The target is thioredoxin from Clostridia, with the sequence: MSVNAVEKIKFQTEVLESTKPVVVDFWAPWCGYCRRLAPAVERLEAEIGSKVTVLKADIDELPEIAQQYEIDTIPTLILFKDGKEADRVVNPPSQDAVEEWLKTNQVL

The starting minibinder had the sequence: DKEVERIGRKRFNEVLEELKKEVGPEDFEIISIDLEEAPPDNPGVVLVLLHRAEYKARGENVAAILHVFKYEDGSLRFLVRVIRIQ

A model of the two together, with the target as the first chain:
């Protein structure tokens, strides 16, 4: 099971124009912890994908978007509601931490 | 495009020297430096080069990234990102 990568053109349609809440995992392939967190993000998507869209954004492929959202640490997850940033969590330690964060934001 | 690569490398070296000064030379250690070519995906862009350095800064892992965009008219644009790695 694989979380969909976000391309620049698709960020507009899949994140900004989405009618569902969207979580975007800002990451890079050279980031070790990002790679170790990836299985947790994949499991999360499999469990909640019907309620919340889960996507990955490679900061090397999307440098202008990463700059726009001021991604200063990776991994960073941003929750979008109605095309606007609602909240973010930096370097979440586990799947449970991400789920709790989403429950706090009332999307789970 | 060797000229764009040369210009980008010069600019990236300047970026790294500024970071070294800001961090303090004894607390700054380059781990790796890489150069990649990326596909152009913006209108008018014909070449994208990415310079990346991973380094230690006061015990933290950090990456500095310079994107160099070359446009059809030969002009260049630069984008610098400094990213903490956990």
């Amino acid at each position: 099971m694989s979380v969909n990568a976000v391309e620049k053109i698709k960020f507009q349609t899949e994140v900004l124009e989405s009618t569902k809440p969207v979580v975007v995992d800002f990451w890079a392939p050279w980031c070790g912890y990002c790679r170790r967190l990836a299985p947790a993000v994949e499991r999360l998507e499999a469990e909640i994908g019907s309620k919340v869209t889960v996507l990955k954004a490679d900061i090397d492929e999307l440098p202008e978007i990463a700059q726009q959202y001021e991604i200063d640490t990776i991994p960073t997850l941003i929750l979008f509601k109605d095309g606007k940033e609602a909240d973010r969590v930096v370097n979440p330690p586990s799947q449970d931490a991400v789920e709790e964060w989403l429950k706090t934001n009332q999307v789970l | 495009d060797k000229e764009v690569e040369r210009i980008g490398r010069k600019r990236f070296n300047e970026v790294l020297e500024e970071l070294k000064k800001e961090v303090g030379p004894e607390d700054f250690e380059i781990i790796s430096i890489d150069l990649e070519e990326a596909p152009p995906d913006n209108p008018g862009v014909v070449l994208v080069l990415l310079h990346r350095a991973e380094y230690k800064a006061r015990g933290e892992n950090v990456a500095a990234i310079l994107h160099v965009f070359k446009y059809e008219d030969g002009s260049l644009r630069f984008l610098v990102r400094v990213i903490r790695i956990q």

Nothing here was measured; all structures and effects on binding are predicted.

The first mutant carried L16I and was probably as good a binder as the starting design. Position 16 lay in the binder's first helix, where neither leucine nor isoleucine made lasting contact with the target. The starting design remained the running best.

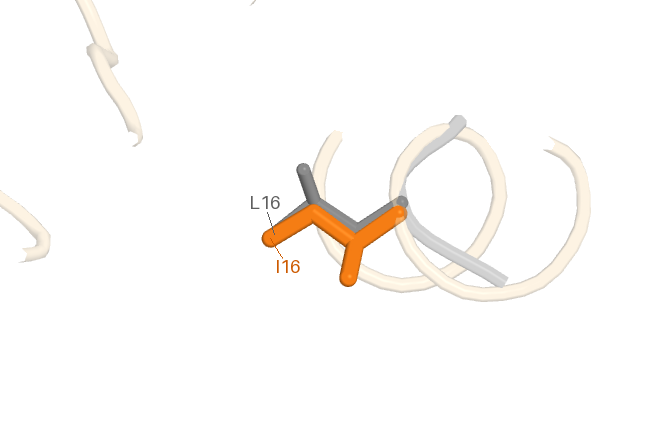
L16I is shown with the old side chain gray and the new one orange; target residues, blue in close-ups, are too distant to appear. Only one of the repeated predictions is pictured each time, with dashes for its possible hydrogen bonds; the text follows the consensus of the predictions, so the two can differ.

With R81E, the binder was predicted to hold the target far less firmly. From strand 4, the arginine had hydrogen-bonded to the backbone of target A66 and I71 and rested against A66 and Q67. The mutant could not be placed reliably on the target, perhaps because nearby acidic residues repelled the glutamate.

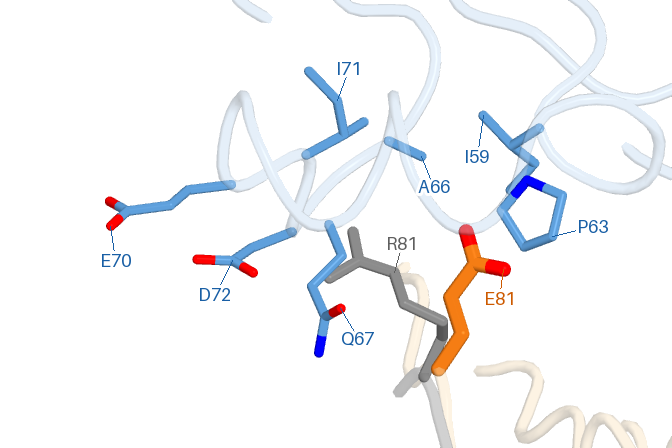
R81E is overlaid on the earlier design's pose, near target A66, Q67, E70, I71 and D72.

After D41Q, binding was expected to increase relative to the running best. In this binder loop, aspartate had only grazed target K8 and E61, whereas glutamine lay against K8 and hydrogen-bonded to its backbone. A longer, neutral side chain plausibly reached K8 without repelling E61. D41Q was carried forward.

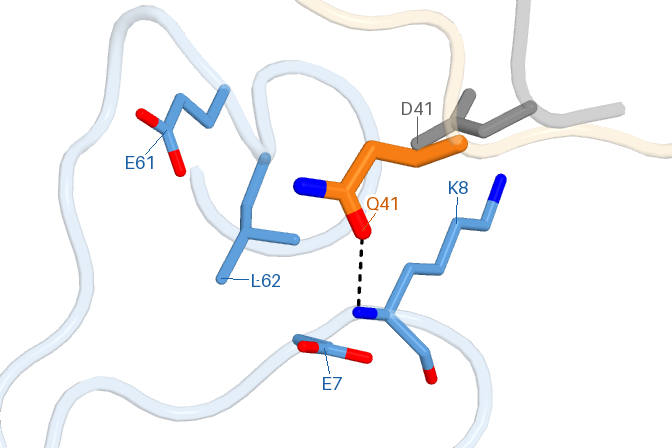
D41Q is shown with target E7, K8, E61 and L62.

Versus the running best, the H67W mutant was probably an equally good binder. On strand 3, tryptophan did what histidine had done, touching target D60 and P63 and hydrogen-bonding to the D60 backbone. Either ring apparently served, and histidine was retained.

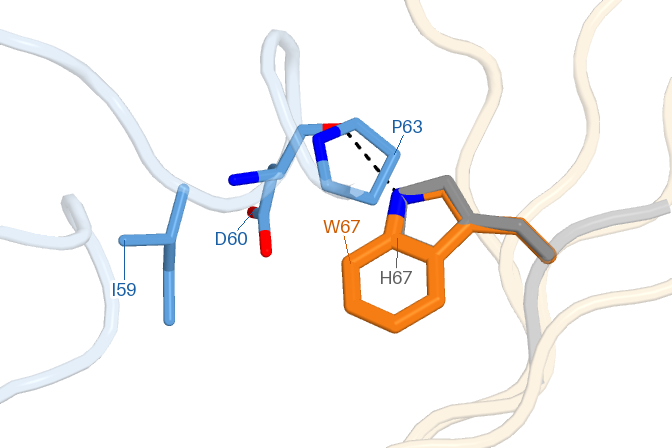
H67W is shown with target I59, D60 and P63.

With Q41R, the modelled binder held the target less firmly. Arginine formed a salt bridge with target E61 and touched target V3, but gave up glutamine's contacts with K8. The new charge pair seemed a poor exchange for them.

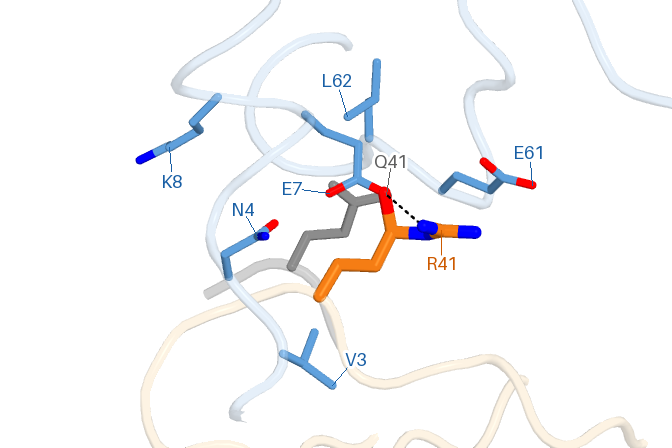
Q41R appears beside target V3, K8 and E61.

Once F69R was introduced, binding was expected to decrease. The phenylalanine on strand 3 had only brushed target P63 and E64, and arginine made a salt bridge with E64. However, binder Q41 no longer lay against target K8, and binder N42 lost its hydrogen bond to that residue. These losses may have outweighed the local gain.

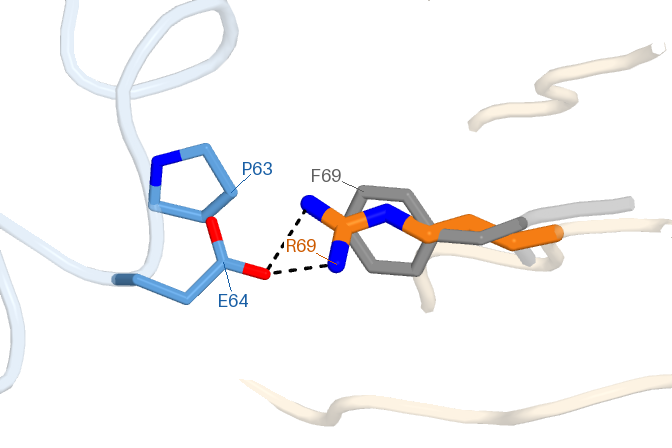
F69R is shown with target P63 and E64.

The Q86K mutant was probably a weaker binder than the running best. At the binder's C terminus, lysine kept glutamine's contacts with target T73 and N91 and added a backbone hydrogen bond with target I74. The contacts did not explain the decline.

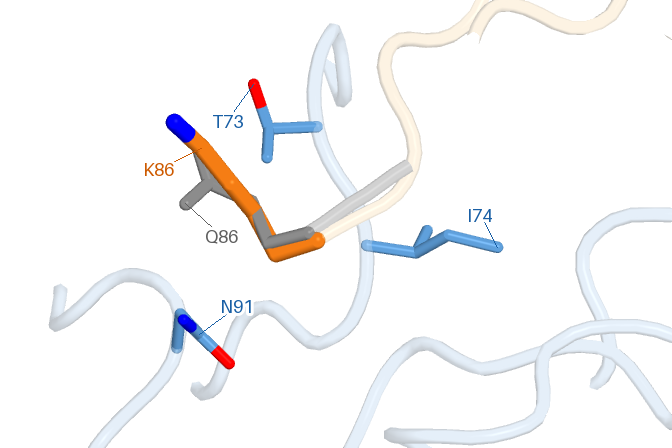
Q86K appears beside target T73, I74 and N91.

With R81H, the binder's predicted hold was far weaker. Histidine preserved the hydrogen bond to the backbone of target I71 and the contact with A66, but no longer reached Q67. Elsewhere, binder I83 gained contact with target I71, while binder Q41 let go of target K8 and binder H67 ceased to lean on target D60. The short, rigid ring may have fitted poorly enough to disturb other parts of the interface.

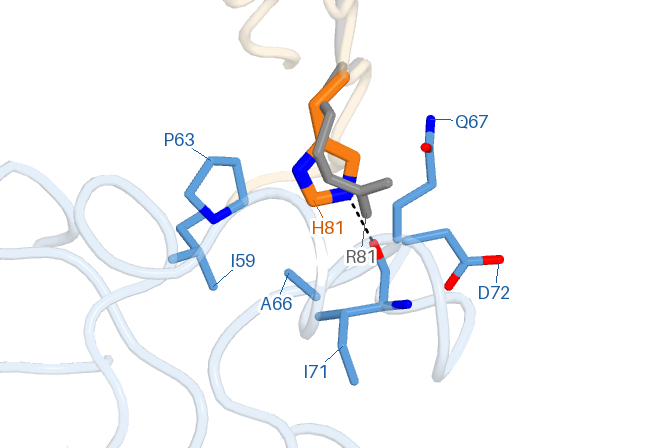
R81H is shown with target A66, Q67, I71 and D72.

After R81I, binding was expected to stay level with the running best. Isoleucine could not hydrogen-bond to target I71 and lost touch with A66, but it lay against target P63 and Q67. Binder I83 again reached target I71, and binder H67 lost its hydrogen bond to target D60. Nonpolar packing, including the Q67 contact that histidine lacked, may have offset the lost bonds. Arginine was retained.

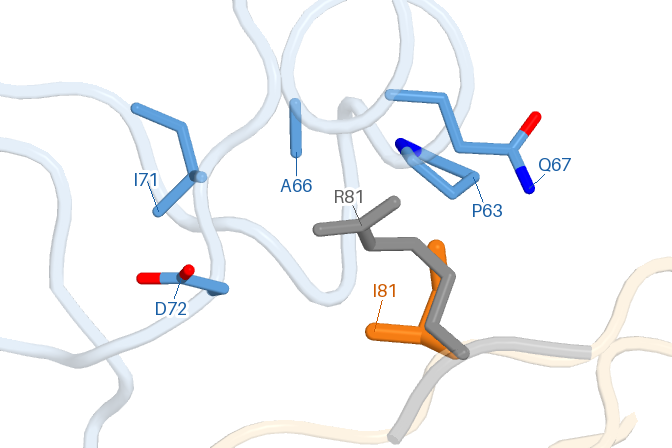
R81I appears among target P63, A66, Q67, I71 and D72.

Versus the running best, the Q41E mutant was probably the weaker binder. Glutamine's packing and hydrogen bond with target K8 disappeared, and glutamate found no stable partner. Since the two side chains are similar in size, the likely cause was the negative charge near target E7 and E61.

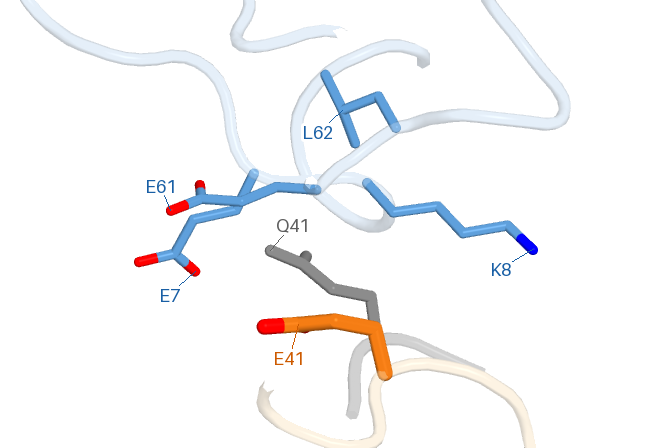
Q41E is shown with target E7, K8, E61 and L62.

With R52I, the binder was predicted to hold the target far less firmly. The arginine on strand 2 had lain against target W30 and formed a salt bridge with target D60. No dependable binding arrangement emerged for the mutant. Short and uncharged, isoleucine presumably could not replace a side chain that served an aromatic ring and a carboxylate at once.

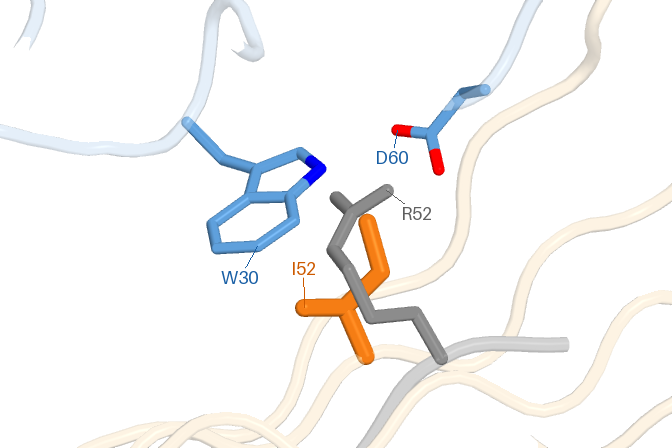
R52I is overlaid on the earlier design's pose, near target W30 and D60.

Once P40I was introduced, binding was expected to increase. Neither residue at this binder loop position touched the target consistently, and binder Q41 and N42 lost their hydrogen bonds to target K8, so the contacts did not account for the gain. Removing proline may have let the loop settle differently. P40I joined D41Q in the running best.

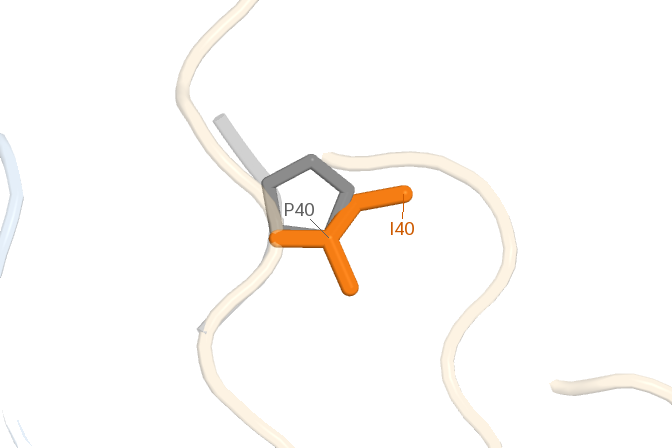
P40I is shown with no target residue near enough to draw.

Against this new running best, the R84Q mutant was probably the weaker binder. On strand 4, both residues touched target T73 and made backbone-to-backbone hydrogen bonds with target D72 and I74. With the contacts unchanged, one possible cause was the loss of positive charge near the acidic D72.

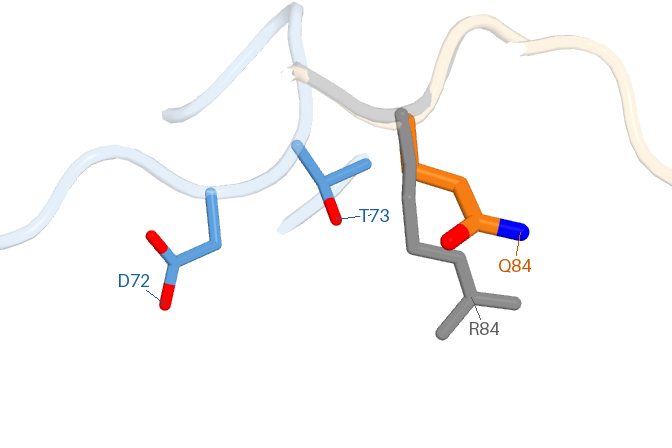
R84Q appears beside target D72 and T73.

With R81I, now made alongside P40I, the modelled binder held the target less firmly. Isoleucine again met target P63 and Q67, while binder Q41 and I83 gained contacts with target E61 and I71, respectively. In this background, however, the arginine had formed a salt bridge with target D72 besides bonding to the backbone of A66 and I71. The same mutation may have cost more because there was more to lose.

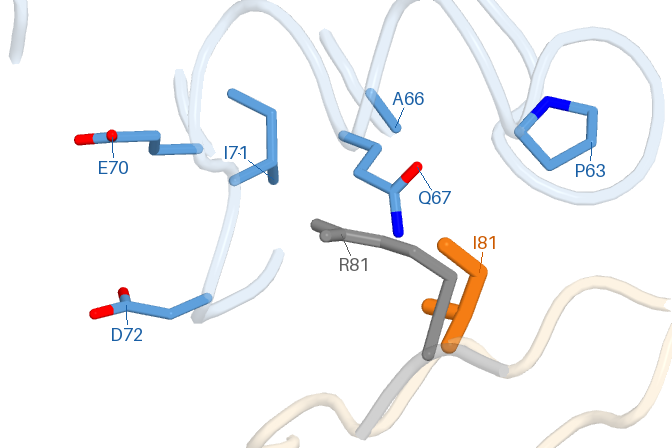
R81I is shown with target P63, A66, Q67, I71 and D72.

After I85F, binding was expected to increase relative to the running best. In the binder's C-terminal loop, isoleucine had touched only target W30, whereas phenylalanine reached W30, C31 and I74. Binder I83 also gained contact with W30, and binder Q41 bonded to the backbone of target K8 and E61, although binder Q86 left target T73 and N91. The broad aromatic ring probably covered the hydrophobic patch more fully. I85F was carried forward.

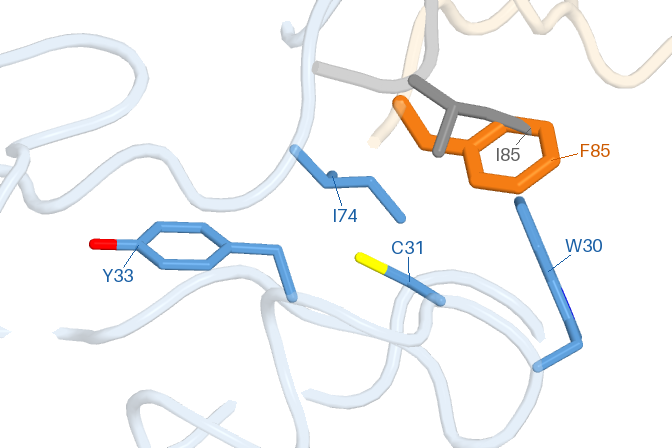
I85F appears among target W30, C31, Y33 and I74.

Made in this background, the Q41E mutant was probably as good a binder as the running best. Glutamate lost the hydrogen bonds to the backbone of target K8 and E61, but this time stayed against K8. That suggested packing against K8 mattered more than the bonds. Glutamine was retained.

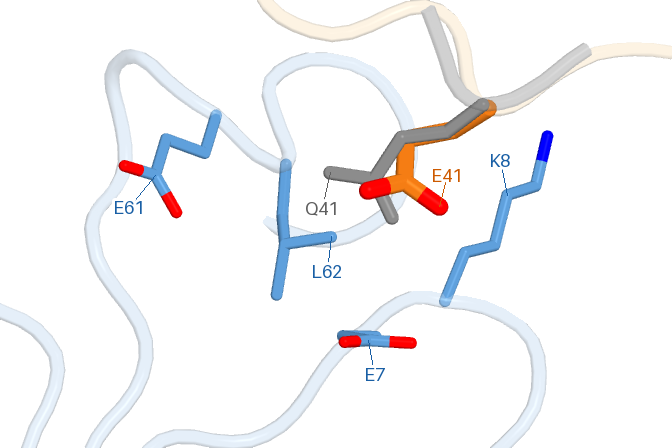
Q41E appears beside target E7, K8, E61 and L62.

With R84K, the binder was predicted to hold the target about as firmly. Lysine lost a hydrogen bond to target T73 but still touched it, and the backbone pairing with target D72 and I74 persisted. Set beside R84Q, this pointed to positive charge as the useful property. The running best was unchanged.

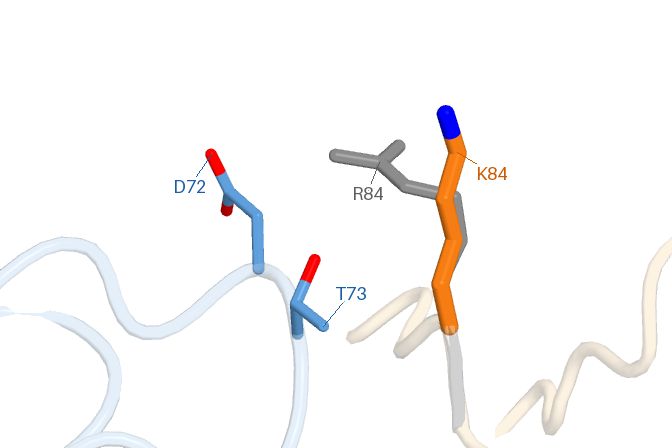
R84K is shown with target D72 and T73.

The best design overall combined P40I, D41Q and I85F, and was predicted to bind far better than the start. Its sequence was: DKEVERIGRKRFNEVLEELKKEVGPEDFEIISIDLEEAPIQNPGVVLVLLHRAEYKARGENVAAILHVFKYEDGSLRFLVRVIRFQ

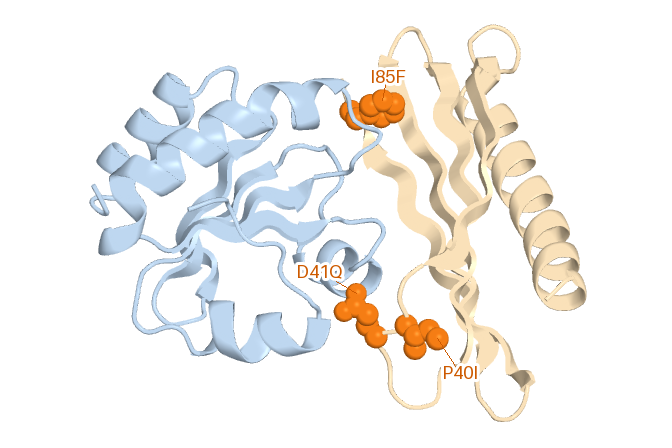
The final complex is shown with the target pale blue, the binder pale orange and the side chains that differ from the start as orange spheres.

For this target, the predictions favored a binder whose strand 4 paired with the backbone of target D72 and I74 through position 84, preferably with arginine or lysine there. They also favored nonpolar cover for target W30, supplied by binder A63, I65, I83 and an aromatic residue at 85, although only 85 was varied. Binder R52 appeared to anchor target W30 and D60, while binder R81 reached target Q67, D72 and the backbone of A66 and I71. In the binder loop near target K8, isoleucine was preferred to proline at 40, and glutamine lying against K8 was the most dependable choice at 41.

The predictions argued most strongly against isoleucine at binder position 52 and glutamate or histidine at 81. They also disfavored glutamine at 84, lysine at 86, and arginine at 41 or 69, where new salt bridges came with lost contact to target K8. Isoleucine at binder position 81 and glutamate at 41 were each tolerated in one background and costly in another, so neither was a safe substitute.